# A nanobody against a WWE domain-containing protein from Mucorineae

Target, a WWE domain-containing protein from Mucorineae (possibly a single domain of it): MAIQWVYANGSIWTIFDKNTQQQIEALWSKHTSGWIQSSSFRGPVFVDTTQMVLIADGYSCAIARRTT

Starting nanobody, numbered sequentially along the chain, as is the target: QVQLVESGGGLVQAGGSLRLSCAASGSISRIHDMGWYRQAPGKQRDFLAVIERSGSTMYADSVKGRFTISRDNAKNTAYLQMNSLKVEDTAVYYCAALAYLPSYKLYWGQGTQVTVSS

Backbone model:
């Protein structure tokens, strides 16, 4: 059983890079929201683990936690 | 509603320094974090730095060691100290505030021009 974090990329769900998933999992497990550095994006983004959204420099998108 | 007004931009020679200020008004009790971004001509807007209410900071790799973000919570003002400026730092610099109203959203200032000449 593995944990996977994804984000809404247009009409499809895209899997975050491994490092980003580890950072989001750390926030989620502590029930916190915060800034993370992600290579899936052009720079740091804010992850809201309560609302399950990610806020970047000009947009927001849904995120989800999956068990595979 | 959050309003942000930047100041302190201008023309400076390479190797020089500038200090930018950003004054926040409106729903200031809802501001969580303040930050700085920049946009050079023909490029996308880039993250530079963010500072949380606690004083915790994060920087883009391109500016670490040269730029310092700070905030004065009593004045609702964020600052960006920019040292060792390079021609590639030429851009419009935008203040940003992450505020909860009723969800997290980034609010933007109108920007201040920084021009670094060789």
């Amino acid at each position: 059983m593995a944990i996977q974090w994804v984000y809404a990329n247009g009409s499809i769900w895209t899997i975050f890079d491994k490092n980003t998933q580890q950072q989001i999992e750390a926030l989620w497990s502590k029930h916190t929201s915060g800034w993370i550095q992600s290579s899936s994006f052009r720079g740091p983004v804010f992850v809201d683990t309560t609302q399950m959204v990610l806020i970047a420099d000009g947009y927001s998108c849904a995120i989800a936690r999956r068990t595979t | 509603q959050v309003q942000l007004v930047e100041s302190g931009g201008g023309l400076v020679q390479a190797g020089g320094s500038l200090r930018l200020s950003c004054a926040a008004s409106g729903s200031i009790s809802r501001i969580h974090d303040m930050g700085w971004y920049r946009q050079a001509p023909g490029k996308q807007r880039d993250f530079l730095a963010v500072i949380e209410r606690s004083g915790s900071t994060m920087y883009a790799d391109s500016v670490k060691g040269r730029f310092t973000i700070s905030r004065d919570n009593a004045k609702n003002t964020a600052y960006l100290q920019m040292n060792s400026l390079k021609v590639e730092d030429t851009a419009v610099y935008y203040c940003a505030a992450l505020a909860y109203l009723p969800s997290y959203k980034l609010y933007w200032g109108q920007g201040t021009q920084v021009t670094v000449s060789s």

All structures and binding outcomes here are computer predictions, not measurements.

## 1. D33→M/L106→F

This variant is predicted to bind more weakly than the starting nanobody. In the starting design, D33 in the binder's CDR1 forms a hydrogen bond with target W35, while L106 in CDR3 rests against target I55. Methionine is a poor substitute for a carboxylate as a hydrogen-bond acceptor, and phenylalanine is larger and stiffer than leucine. Either change could be costly, but the variant cannot be placed reliably on the target, so its contacts are unknown. The starting design is retained.

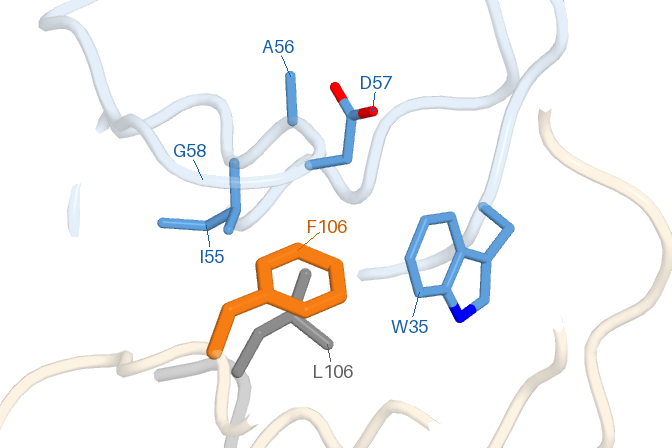
L106→F beside target W35, I55, A56 and D57, with the old side chain in gray, the new one in orange and target residues in blue. These views use one predicted model apiece and draw its polar contacts as dashes; the text counts only contacts that most of the models share.

## 2. E52→K/Y100→K

Together, these edits are expected to enhance affinity over the starting design. Binder position 52, in CDR2, only grazes target W35, whether it holds glutamate or lysine. In CDR3, Y100 brushes target Q51, and K100 has no lasting partner. These contacts do not explain the gain. The pair makes the binder more positive, which might suit the target's acidic D48 and D57 at a distance, but that is conjecture. Both lysines are carried forward.

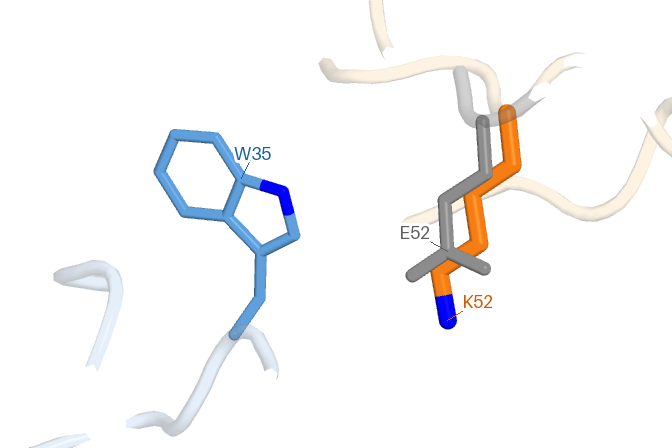
E52→K near target W35.

## 3. D33→Y/Y104→Q

The variant is predicted to bind much more weakly than the best design so far. Tyrosine replaces the small CDR1 carboxylate that hydrogen-bonds to target W35, and glutamine replaces the CDR3 ring that lies against target F46 and D48. No dependable binding mode emerges. The loss of a polar anchor and the loss of an aromatic surface are both plausible causes, and this pairing cannot separate them. Neither edit is kept.

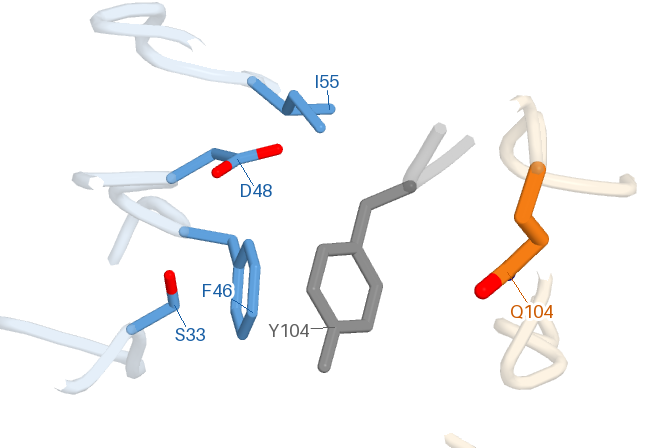
Y104→Q overlaid on the earlier design's pose, with target S33, F46, D48 and I55.

## 4. D33→E/L98→I

A large reduction in affinity is expected from this pair. Both edits are chemically conservative: glutamate keeps the charge of binder D33 but extends it by a methylene, and isoleucine is an isomer of L98, the CDR3 residue that touches target W35 and F46. Even so, the modelled complex becomes uncertain. The inference is that geometry matters around W35, whether through the reach of the hydrogen-bond acceptor, the branching of the hydrophobic side chain, or both. The edits are dropped.

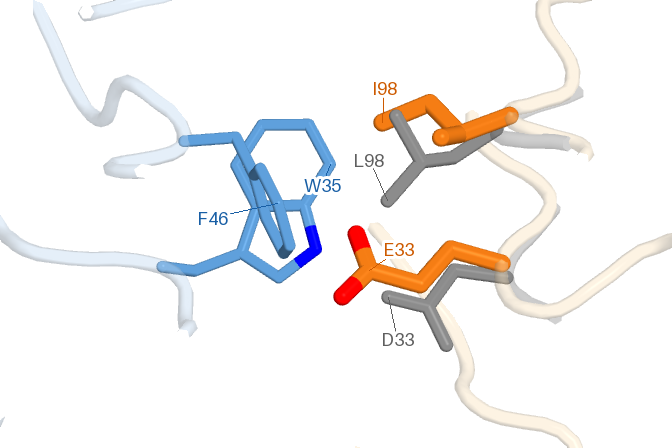
L98→I and D33→E superimposed on the earlier design's pose, beside target W35 and F46.

## 5. S54→D/L106→M

This variant is predicted to bind more tightly than the best design so far. Binder position 54, in CDR2, makes no persistent contact as serine or aspartate. In CDR3, L106 touches target I55, whereas M106 reaches target W35 as well. Methionine is unbranched and flexible, and its polarizable sulfur sits well against aromatic rings. That makes it the likelier source of the gain, although the edits are not tested apart. Both are adopted.

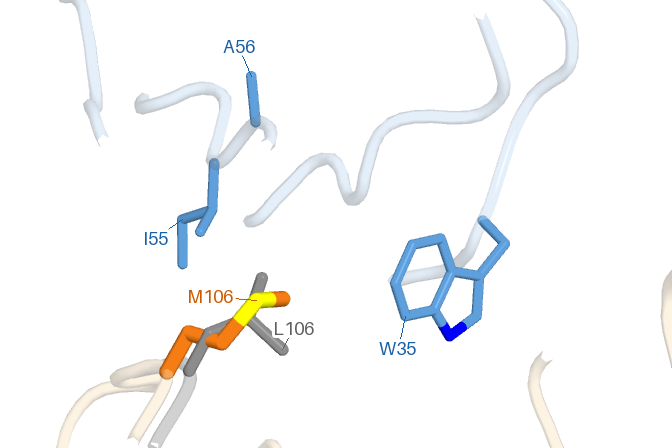
L106→M among target W35, I55 and A56.

## 6. L98→A/S103→N

These CDR3 edits are expected to reduce affinity sharply. In the best design so far, binder L98 leans on target F46 and binder S103 on target Q51; the variant has no well-defined position on the target. Alanine removes most of the leucine side chain and may leave a gap beside the aromatic ring of F46, though the larger asparagine could also contribute. The variant is set aside.

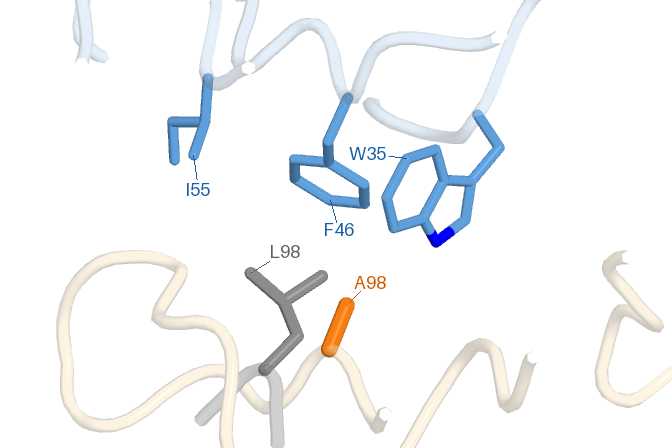
L98→A with target W35, F46 and I55.

## 7. R53→G

Predicted affinity is essentially unchanged. Neither arginine nor glycine at this CDR2 position holds a contact with the target. The neighbouring binder residue K52 now settles against target W35, but with no net benefit. Since a long, charged side chain can be removed at so little cost, R53 appears to contribute little. The best design so far stays as it is, with its arginine.

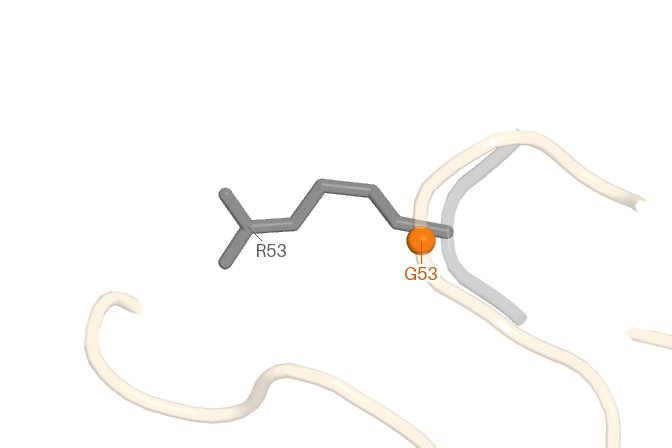
R53→G, with no target residue near enough to be drawn.

## 8. L98→I/Y104→K

With these edits, the nanobody is predicted to bind far more weakly. Before the change, binder L98 and Y104 both meet target F46 from CDR3, and Y104 also touches target S33 and D48. Lysine could in principle pair with D48, but no trustworthy pose is found to support such a salt bridge. A flexible chain probably replaces the flat ring poorly, and isoleucine, which branches nearer the backbone than leucine, may add to the mismatch. Neither edit is retained.

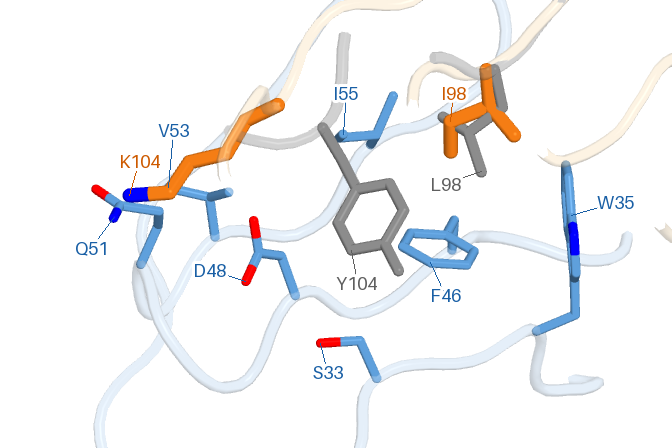
Y104→K and L98→I placed on the earlier design's pose, with target residues including S33, W35, F46 and D48.

## 9. Y104→D

On its own, this edit is expected to reduce affinity greatly. The binder's CDR3 tyrosine covers target S33, F46 and D48, and with aspartate in its place the binding mode is unresolved. Aspartate offers little nonpolar surface to F46 and would bring a negative charge close to D48. This single edit shows that position 104 is sensitive in its own right. Since the uncharged glutamine and the positive lysine also appear in much weaker predictions, the missing ring is a more general explanation than charge repulsion. Y104 stays.

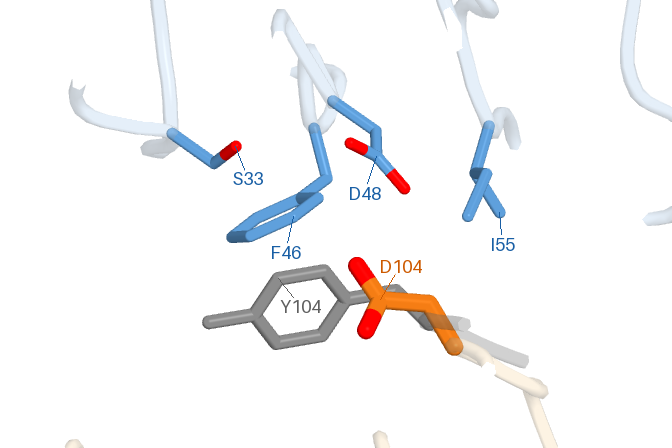
Y104→D overlaid on the earlier design's pose, near target S33, F46, D48 and I55.

## 10. M58→Y

The tyrosine variant is predicted to bind more weakly than the best design so far. M58, in the binder's CDR2, lies against target W35 and P44. Y58 keeps the contact with P44 and forms a hydrogen bond to target Q37, but it loses W35. The trade appears unfavorable, perhaps because a surface hydrogen bond must compete with water, while a flexible methionine can shield nonpolar surface. Methionine is kept.

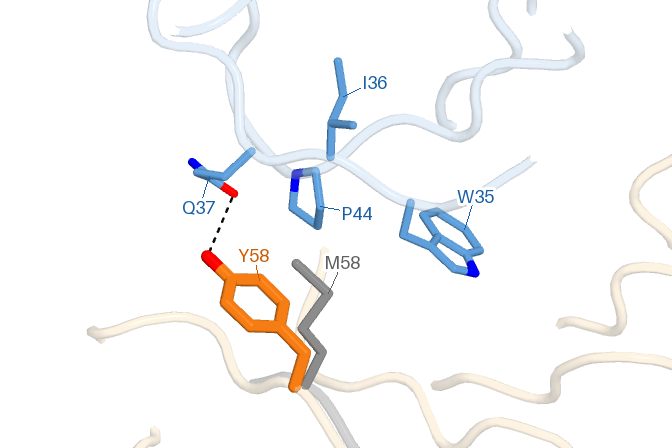
M58→Y beside target W35, I36, Q37 and P44.

## 11. H32→K/D54→G

No appreciable change in affinity is expected here. Binder positions 32 in CDR1 and 54 in CDR2 lack stable target contacts both before and after editing. Unless the two effects cancel, D54 is dispensable, which fits the idea that M106 supplies the gain in variant 5. The added positive charge also brings no evident benefit, so charge alone is a doubtful explanation for variant 2. The design keeps H32 and D54.

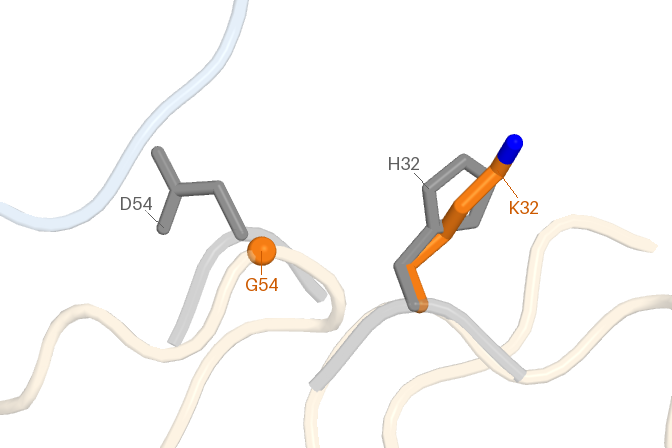
H32→K and D54→G, with no target residue close enough to appear.

## 12. V50→L

This edit is expected to enhance affinity relative to the best design so far. Valine and leucine at this CDR2 position both touch target W35, so the partner stays the same. Leucine is longer by a carbon and probably fills the space against the indole ring more completely. With no accompanying edit, the improvement belongs to L50, which is carried forward.

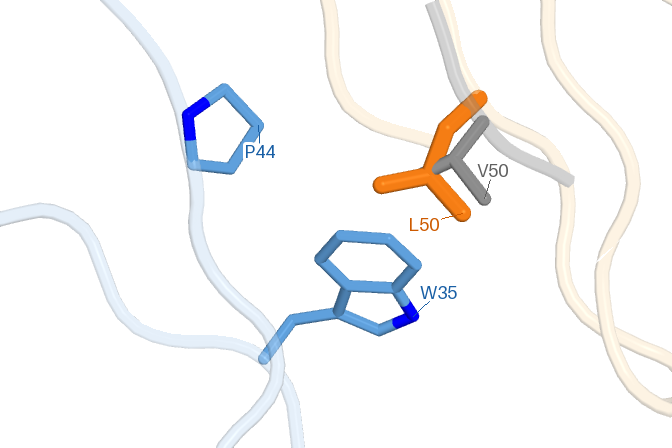
V50→L next to target W35 and P44.

## 13. S103→L/M106→H

Much weaker binding is predicted for this CDR3 pair. Binder S103 only skims target Q51, whereas L103 makes fuller contact with it. H106 touches target W35, as M106 does, and adds a hydrogen bond to the backbone of target A56. The contacts alone therefore do not account for the loss. Burying a polar imidazole in a largely nonpolar site may be costly, as may pressing leucine against a polar glutamine. Both edits are discarded.

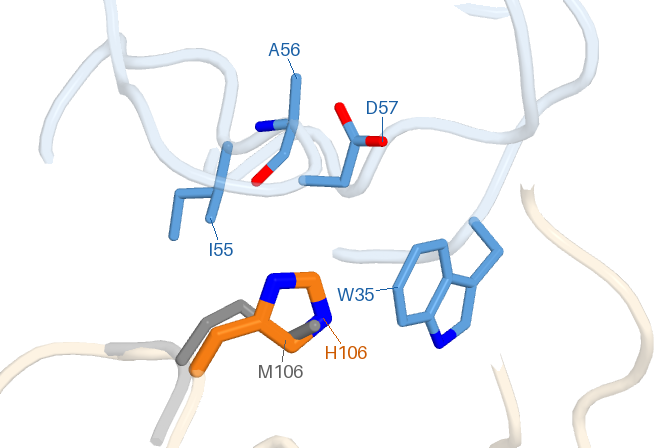
M106→H with target W35, I55, A56 and D57.

## 14. L50→M/Y104→R

The variant is predicted to bind far more weakly than the best design so far. It gives up the CDR2 leucine against target W35 and the CDR3 tyrosine against target F46 and D48, and its placement on the target is unreliable. Arginine has a planar head group and a charge complementary to D48, yet these do not rescue the pair. Losing the tyrosine could be enough to explain the result, so the effect of M50 remains open. L50 and Y104 are retained.

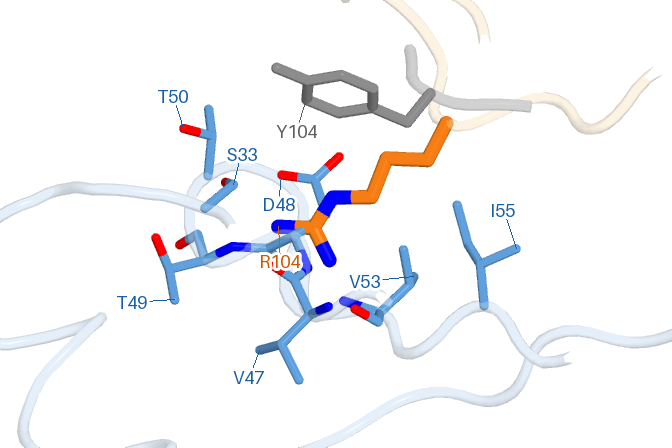
Y104→R superimposed on the earlier design's pose, with target residues including S33, D48, T50 and I55.

## 15. L98→T/Y104→A

These edits are expected to reduce affinity substantially. In CDR3, binder L98 spans target W35 and F46, and Y104 spans target F46 and D48. Threonine is shorter and more polar than leucine, and alanine leaves only a methyl group where the ring was. No credible pose remains, consistent with stripping nonpolar cover from F46. The variant is not taken forward.

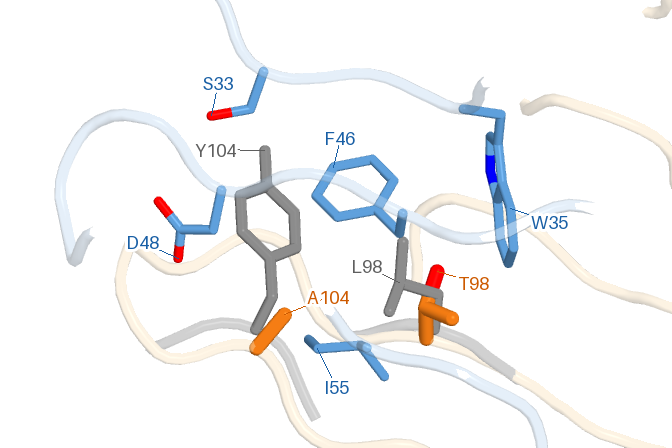
Y104→A and L98→T laid over the earlier design's pose, with target S33, W35, F46, D48 and I55.

## 16. S103→N/M106→F

Weaker binding is predicted for this variant than for the best design so far. In CDR3, N103 sits more firmly against target Q51 than serine does, and F106 touches target I55 and A56 in addition to W35, which M106 already reaches. Broader contact evidently need not mean a better fit. As in variants 1 and 13, a ring at binder position 106 accompanies a loss, suggesting that the site prefers a pliable chain, though a second edit is present each time. S103 and M106 remain.

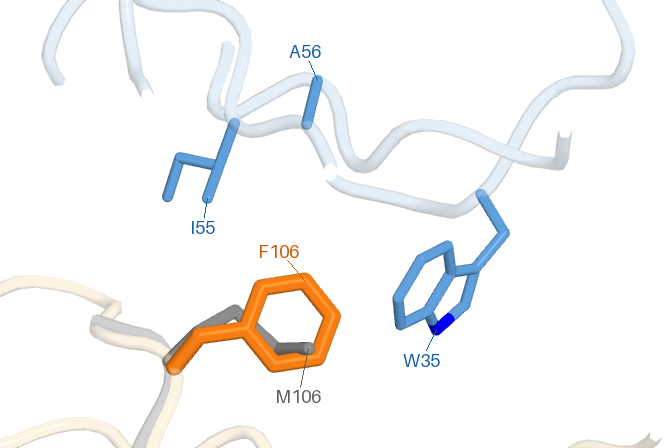
M106→F against target W35, I55 and A56.

## 17. K52→R/Y104→H

A steep reduction in affinity is expected from this pair. Binder K52, in CDR2, has only marginal contact with target W35, while Y104 in CDR3 lies against target F46 and D48. The variant's contacts cannot be assigned with confidence. Arginine preserves the charge at a peripheral position, so histidine is the more likely cause: although aromatic, it is smaller and more polar than tyrosine. Neither edit is adopted.

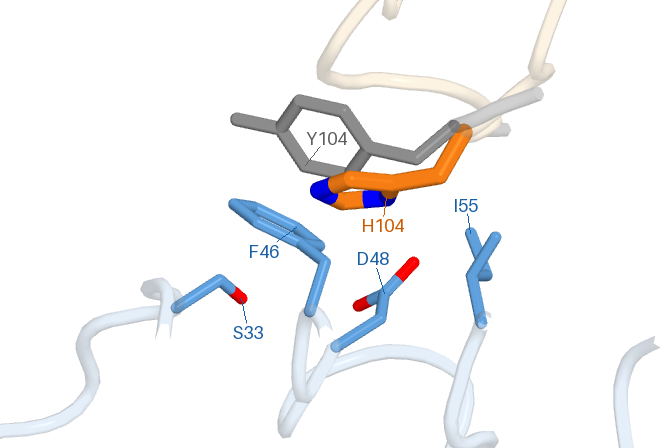
Y104→H overlaid on the earlier design's pose, beside target S33, F46, D48 and I55.

## What the target asks of a binder

The best design overall is variant 12, which carries V50→L/E52→K/S54→D/Y100→K/L106→M. It is predicted to bind much more tightly than the starting nanobody, with moderate confidence in the modelled interface.

Final sequence: QVQLVESGGGLVQAGGSLRLSCAASGSISRIHDMGWYRQAPGKQRDFLALIKRDGSTMYADSVKGRFTISRDNAKNTAYLQMNSLKVEDTAVYYCAALAKLPSYKMYWGQGTQVTVSS

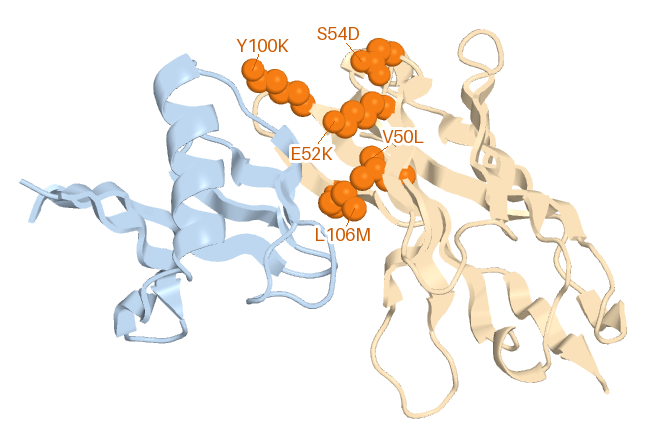
The final complex, with the target in pale blue, the binder in pale orange and the side chains that differ from the start as orange spheres.

The predictions favor a binder that fits closely around the target's aromatic W35 and F46. At W35, they favor leucine over valine at binder position 50, a flexible methionine at 106, and aspartate at 33 as the hydrogen-bond partner. Binder L98 bridges W35 and F46, and Y104 covers F46 and D48. Every variant that replaces D33, L98 or Y104 is predicted to bind more weakly, although only Y104 is also tested alone. Methionine is preferred to tyrosine at binder position 58, which in the final design lies against target Q37 and P44.

The nanobody's framework supplies the rest of the modelled interface. Binder Q44, the backbone of R45 and the carboxylate of D46 engage target R42 through hydrogen bonds and a salt bridge. Binder F47 meets target P44, and binder Y37 and W108 rest against target D57. These positions are never edited, so their preferences are untested. Binder positions 32, 53 and 54 appear tolerant, and the lysines at 52 and 100 are favored as a pair without a clear structural reason.

The predictions argue against replacing the tyrosine at 104, shrinking or rebranching the leucine at 98, altering the aspartate at 33, and placing rings at 58 or 106. They also caution against judging an edit by its new hydrogen bonds or added contacts, since on this target the shape of the nonpolar fit appears to matter more.